Side-chain changes in a minibinder against the flagellar secretion chaperone FliS

The target is the bacterial flagellar secretion chaperone FliS.

Target sequence: METGELSRVAYPNNSVHQYRKAAVNSASPLQLVIMLYDGAIRFMNQAKDAMEKRELERQNEACKRAQDIISELMSCLDLKQGGEIAQNLFALYTFTFDRIVQANIEDNPVLIDQSIQVLAELRESWATLEQQSQANHSYANAS

Starting binder sequence: MLSEKEIMEIVRKAKKDIEEIFEIRVKRYKKAGLSKEEIKKEHEKFVEEIFGLGEKLLEIAEKSL

All structures and outcomes here are computed rather than measured, with each predicted complex scored at its interface.

The first variant, with glutamate in place of Gly54 and phenylalanine in place of Glu62 in the binder's third helix, scores far below the incumbent, here the starting design. Both positions previously only graze FliS. Glu54 now meets target Pro29 and Phe62 meets target Lys21 and Val24, but binder Leu65 leaves target Met35 and Leu36, a hydrophobic loss that may outweigh the gains.

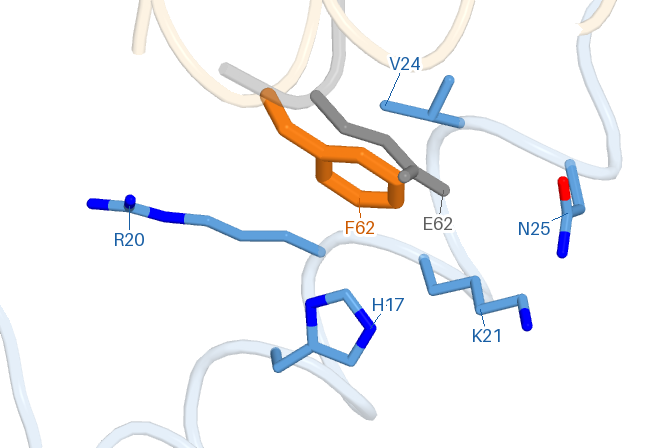
Phenylalanine (orange) in place of binder Glu62 (gray), with target Arg20, Lys21, Val24 and Asn25 (blue). In every panel, a dashed line is a polar contact in that particular model; only those that persist from model to model count as bonds in the text.

Lysine in place of Ile7 in the first helix, with methionine in place of Phe51 in the second, also scores far below the incumbent. Originally Ile7 rests against target Leu92 and Phe95, and Phe51 against target Val33, Cys76, Leu77 and Trp126. The variant cannot be placed reliably on FliS. Charge and flexibility plausibly suit these nonpolar patches poorly, though neither change is tested alone.

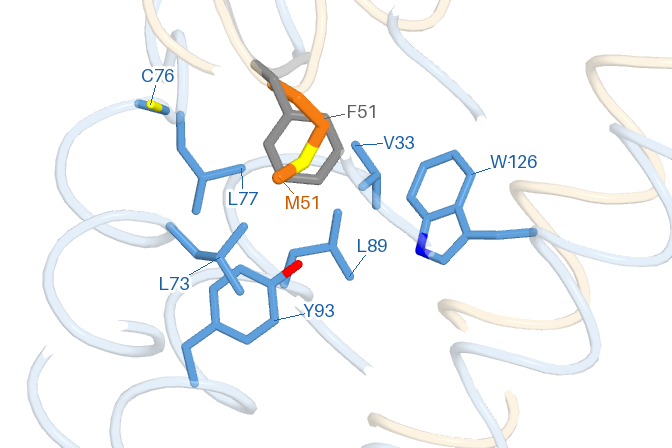
Methionine in place of binder Phe51, with target Val33, Cys76, Leu77 and Trp126.

Valine in place of the binder's terminal Leu65, a single change, scores far below the incumbent. Leucine reaches target Met35 and Leu36, whereas the shorter valine finds no consistent partner, and binder Ser64 loses its backbone hydrogen bond to target Arg65. Reach appears to matter here as well as hydrophobicity.

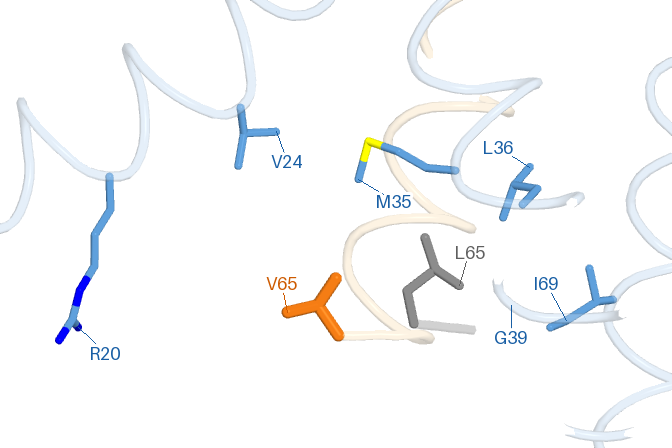
Valine in place of binder Leu65, with target Met35, Leu36 and Ile69.

With tryptophan in place of Ile50 in the second helix and phenylalanine in place of Ile60 in the third, the binder scores far below the incumbent. Trp50 retains target Ile85 and Trp126, and Phe60 gains target Asp68 and Ile69 while losing Cys76. However, the backbone hydrogen bonds from binder positions 49 and 50 to target Gly82 and Asp78 disappear, suggesting that added bulk displaces the main chain.

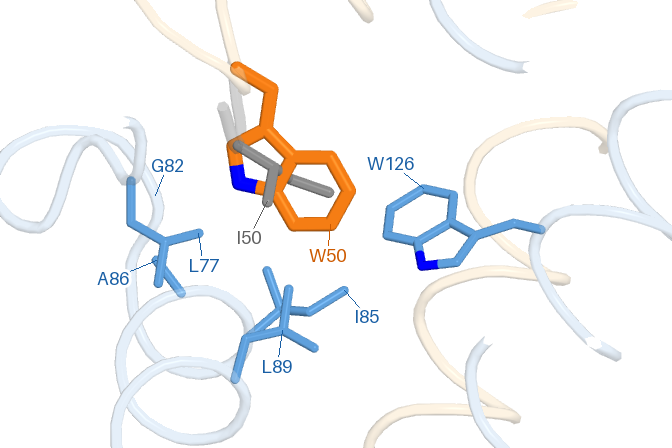
Tryptophan in place of binder Ile50, with target Gly82, Ile85 and Trp126.

Glutamate in place of Lys36 in the second helix, with arginine in place of Ser64 in the third, scores above the incumbent, and both changes are carried forward. Arg64 keeps serine's contact with target Ile69 and forms salt bridges with target Asp68 and Glu72, despite the nearby target Lys64. Glu36 gives up target His137 and only brushes Asn136. The charge pairing is the likelier cause, although it is not isolated.

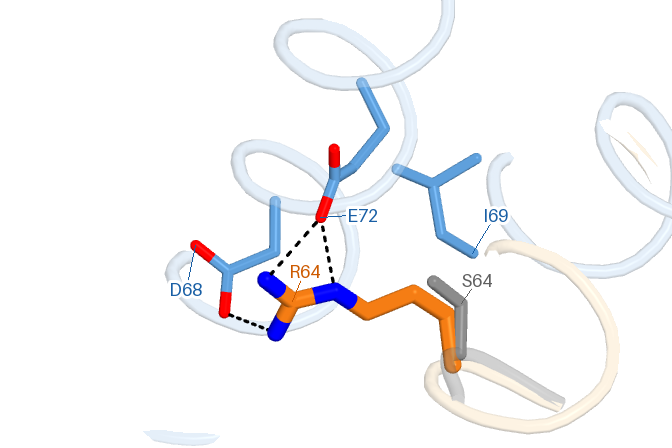
Arginine in place of binder Ser64, with target Asp68, Ile69 and Glu72.

A variant with phenylalanine in place of Val11 in the first helix and tyrosine in place of Arg64 scores below the new incumbent. Tyr64 hydrogen-bonds to target Glu72 but, being neutral, forfeits the salt bridges. Phe11 adds target Leu122, while binder Ile7 and Met8 lose target Leu92 and Gln117. Lost charge or crowding could each be responsible.

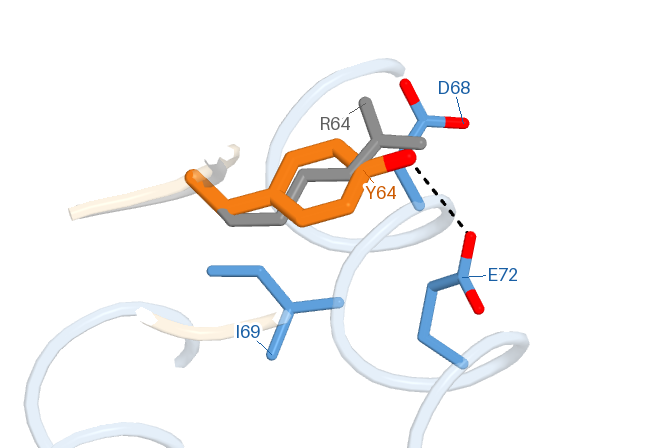
Tyrosine in place of binder Arg64, with target Asp68, Ile69 and Glu72.

Methionine in place of Ile7 and leucine in place of Ile50 together score far below the incumbent. Met7 trades target Leu92 for Val118, while Leu50 keeps its backbone bond and adds target Gly82 and Ala86. Binder Ile18 and Leu58 lose target Ile85 and Leu32, but these modest shifts do not readily explain so large a drop.

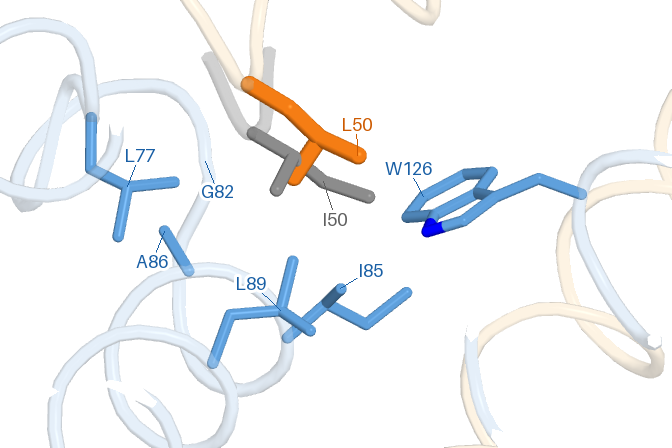
Leucine in place of binder Ile50, with target Gly82, Ile85, Ala86 and Trp126.

In the third helix, isoleucine in place of Leu58 with glutamate in place of Ala61 scores far below the incumbent. Both positions still touch target Val24, but position 58 loses target Leu32, and binder Leu57 loses target Pro29 and Val33. Altered branching and a carboxylate beside a nonpolar surface may unsettle the helix's fit.

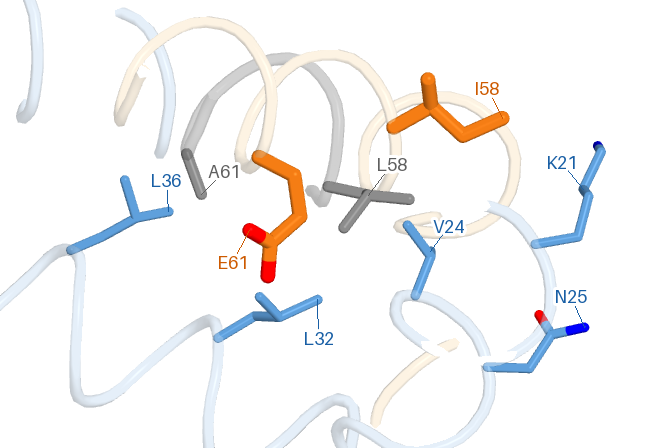
Isoleucine and glutamate in place of binder Leu58 and Ala61, with target Val24, Leu32 and Leu36.

The binder with valine in place of Ile50 and tryptophan in place of Leu58 scores below the incumbent. Val50 preserves the backbone bond to target Asp78 but, one carbon smaller, no longer reaches target Ile85 or Trp126. Trp58 holds target Leu32 and loses Val24. Thinner hydrophobic contact at either site could account for the result.

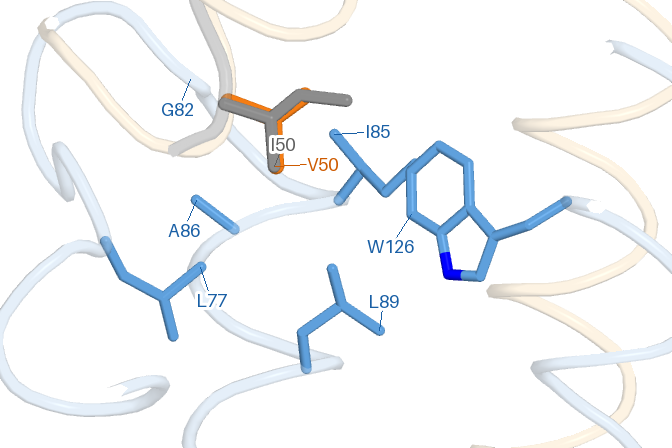
Valine in place of binder Ile50, with target Ile85 and Trp126.

Glutamine in place of Glu36, paired with aspartate in place of Leu57 in the third helix, scores far below the incumbent. Position 36 stays peripheral. Leu57 lies against target Pro29, Leu32 and Val33, whereas Asp57 exchanges these for target Cys76 and brings its negative charge close to target Glu72. Lost packing and repulsion make aspartate the more probable cause.

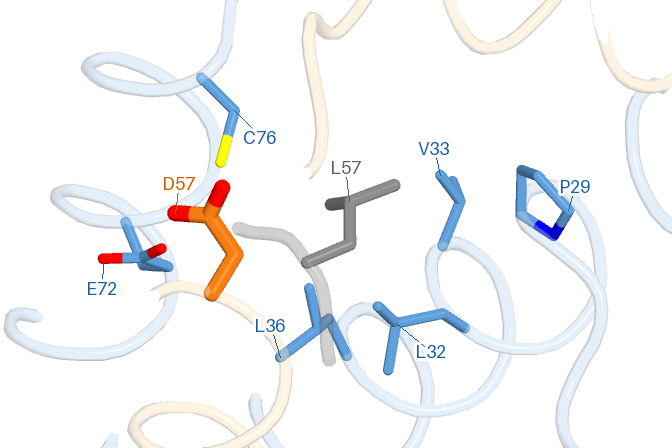
Aspartate in place of binder Leu57, with target Pro29, Leu32, Val33 and Glu72.

With glutamine in place of Lys15 in the first helix and tyrosine in place of Ile50, the variant scores far below the incumbent. Gln15 hydrogen-bonds to target Glu121 but lacks lysine's salt bridges to Glu121 and Glu124. Tyr50 bonds to the backbone of target Gly82 while losing target Asp78 and Trp126. The new hydrogen bonds apparently do not repay these losses.

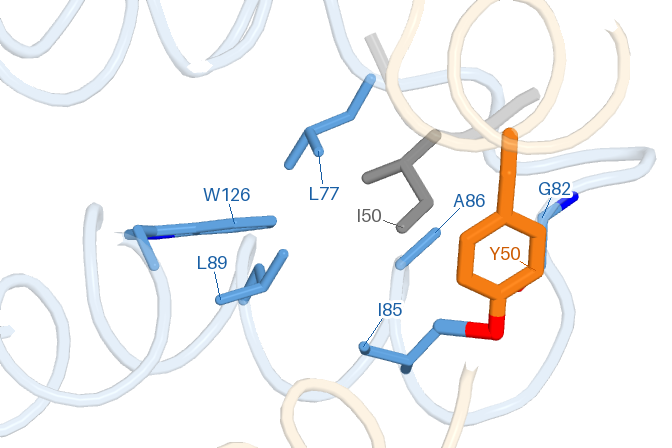
Tyrosine in place of binder Ile50, with target Gly82, Ile85 and Trp126.

Tryptophan in place of both Val11 and Ile50 likewise scores far below the incumbent. Trp50 keeps the bond to target Asp78 this time, and Trp11 adds target Gln117, Leu122 and a hydrogen bond to the Val118 backbone. Yet binder Ile7 and Met8 lose the same contacts as with Phe11, and binder Lys15 loses its bridge to target Glu124. A large ring at position 11 may push its neighbors away from FliS.

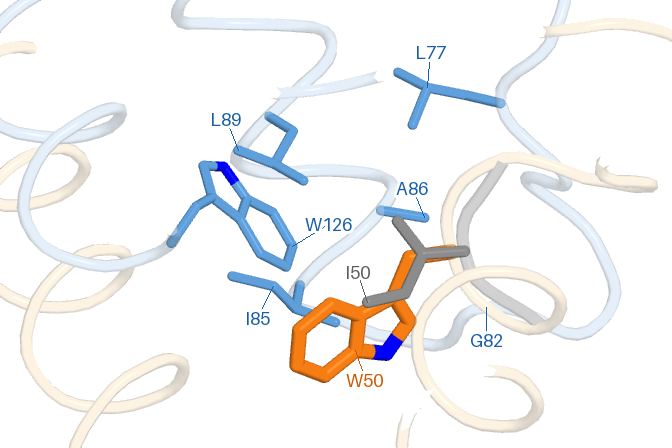
Tryptophan in place of binder Ile50, with target Gly82, Ile85, Leu89 and Trp126.

A variant carrying phenylalanine in place of Lys13 in the first helix and serine in place of Ala61 scores far below the incumbent. Lysine's salt bridge to target Glu84 disappears, and Phe13 merely skims target Asn88. Alanine's contact with target Val24 loosens with serine, whose hydroxyl probably suits that nonpolar patch less well. The two effects cannot be separated.

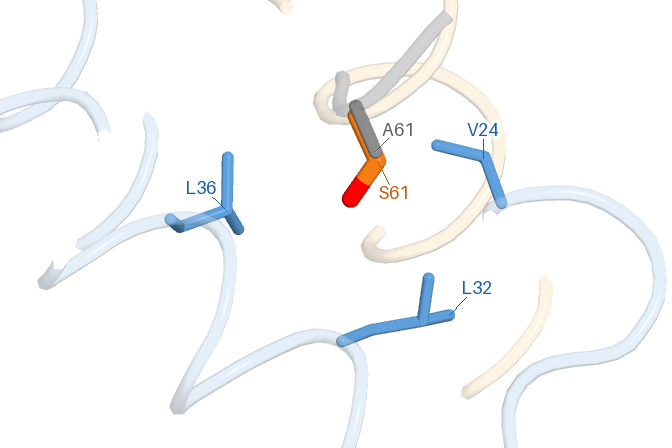
Serine in place of binder Ala61, with target Val24, Leu32 and Leu36.

Aspartate in place of Glu49 in the second helix scores about level with the incumbent, which is retained. Asp49 keeps the backbone bond to target Gly82 and adds contact with target Gln81, while elsewhere hydrogen bonds are gained and some packing is lost. A main-chain interaction plausibly tolerates a shorter side chain of the same charge.

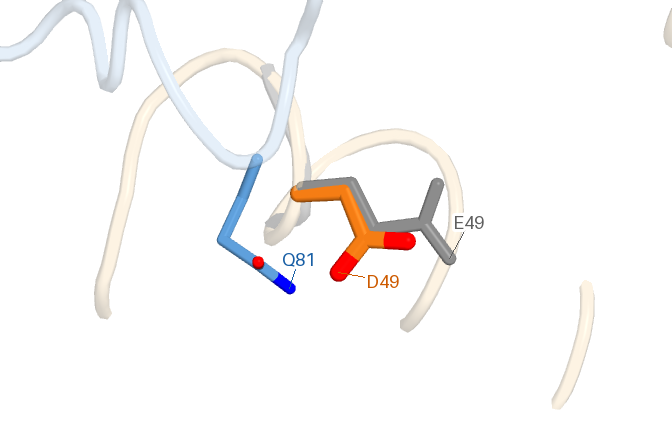
Aspartate in place of binder Glu49, with target Gln81.

Glutamine in place of His43, also in the second helix, scores above the incumbent and is carried forward. Histidine scarcely reaches target Ser133, whereas the flexible glutamine amide hydrogen-bonds to the backbone of target Leu129. This bond probably underlies the gain, which comes even though binder Lys13 loses its salt bridge and binder Ile18 loses some packing.

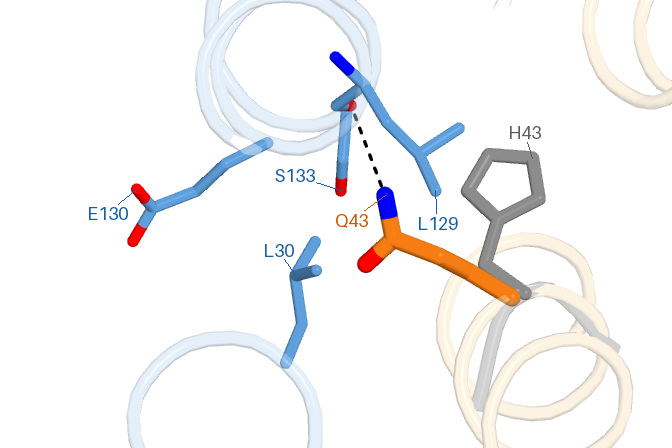
Glutamine in place of binder His43, with target Leu30, Leu129 and Ser133.

With tryptophan in place of Leu57, the binder scores below this incumbent. The indole keeps target Leu32 and Val33 and trades Pro29 for Leu36, but the adjacent binder Lys56 loses target Cys76 and its hydrogen bond to the target Ser75 backbone. The ring may be too large for the site.

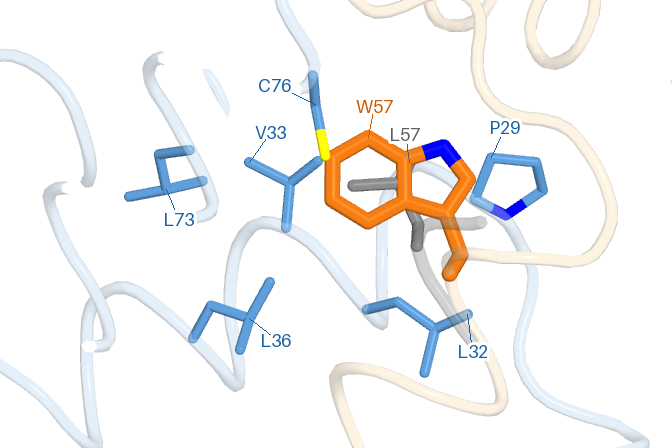
Tryptophan in place of binder Leu57, with target Leu32, Val33, Leu36 and Cys76.

Tryptophan in place of Phe22 in the first helix, with phenylalanine in place of Leu57, scores roughly even with the incumbent and is not adopted. Trp22 rests on target Leu129 as phenylalanine does. Phe57 loses target Pro29 but adds Leu36, Leu73 and Cys76. Losses elsewhere, including binder Phe46 against target Ile85, may offset this broader contact.

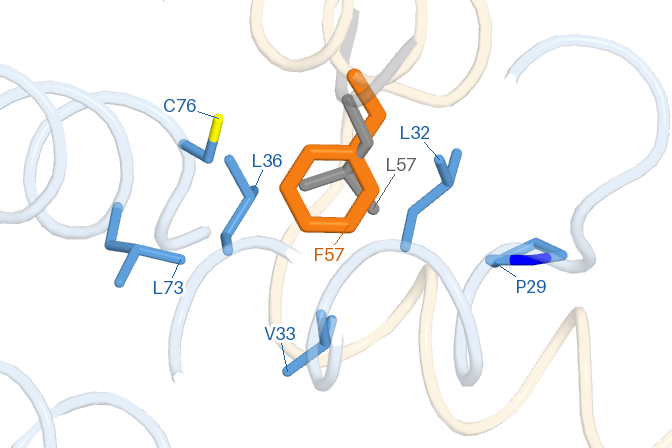
Phenylalanine in place of binder Leu57, with target Leu32, Val33, Leu36 and Leu73.

Arginine in place of Lys15, with tryptophan in place of Phe22, scores above the incumbent, and both changes are kept. Arg15 preserves the salt bridges to target Glu121 and Glu124 and adds hydrogen bonds to target Ser125 and the Glu121 backbone. Trp22 again simply retains target Leu129. Arginine's greater hydrogen-bonding capacity is thus a plausible explanation, although no variant isolates it.

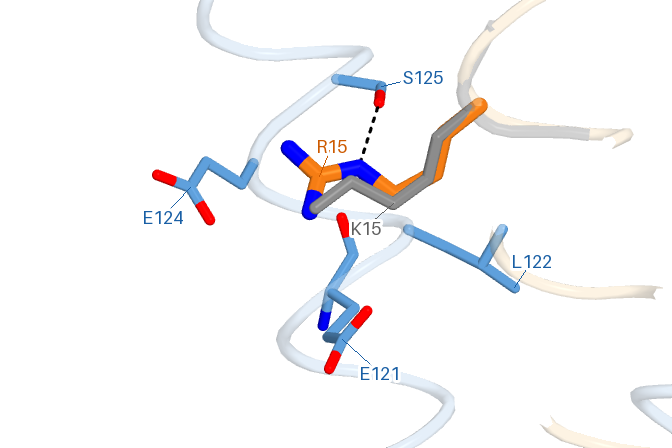
Arginine in place of binder Lys15, with target Glu121, Glu124 and Ser125.

The best design overall carries Arg15, Trp22, Glu36, Gln43 and Arg64. It scores far above the starting design, and its interface is predicted with confidence.

Final binder sequence: MLSEKEIMEIVRKARKDIEEIWEIRVKRYKKAGLSEEEIKKEQEKFVEEIFGLGEKLLEIAEKRL

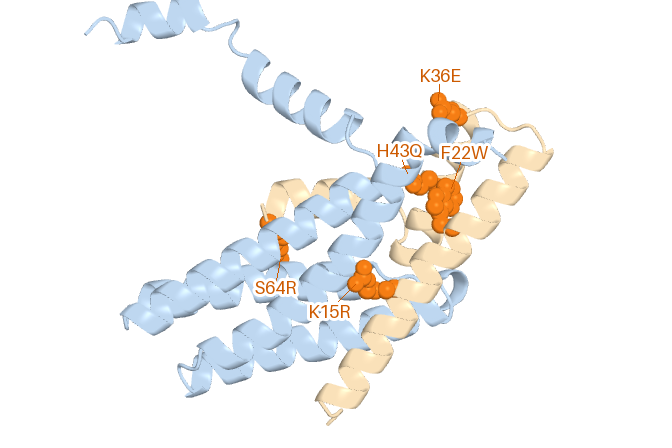
The final complex, with FliS pale blue, the binder pale orange and side chains that differ from the start as orange spheres.

The predictions favor a binder that covers the nonpolar surfaces of FliS with closely fitted side chains. These are binder Ile7, Val11 and Ile18 in the first helix, Ile50 and Phe51 against target Trp126, and Leu57, Leu58 and Leu65 along the target stretch from Val24 to Leu36. Around this core they favor arginine at binder position 15, facing target Glu121 and Glu124, and at position 64, facing target Asp68 and Glu72, although each arrives with a second change. Glutamine at binder position 43, bonded to the target backbone, is the only gain shown by a change on its own. Binder position 22 appears to accept phenylalanine or tryptophan, and position 49 either acidic residue.

The predictions disfavor shortening binder Leu65 to valine or enlarging Leu57 to tryptophan. Paired changes also argue, less directly, against charged or polar residues at binder positions 7, 57 and 61, large rings at 11, and neutral replacements for the basic residues at 13, 15 and 64. Every variant that replaces binder Ile50 scores lower, always alongside another change, so the predictions favor keeping this isoleucine and the backbone bonds to target Asp78 and Gly82 around it.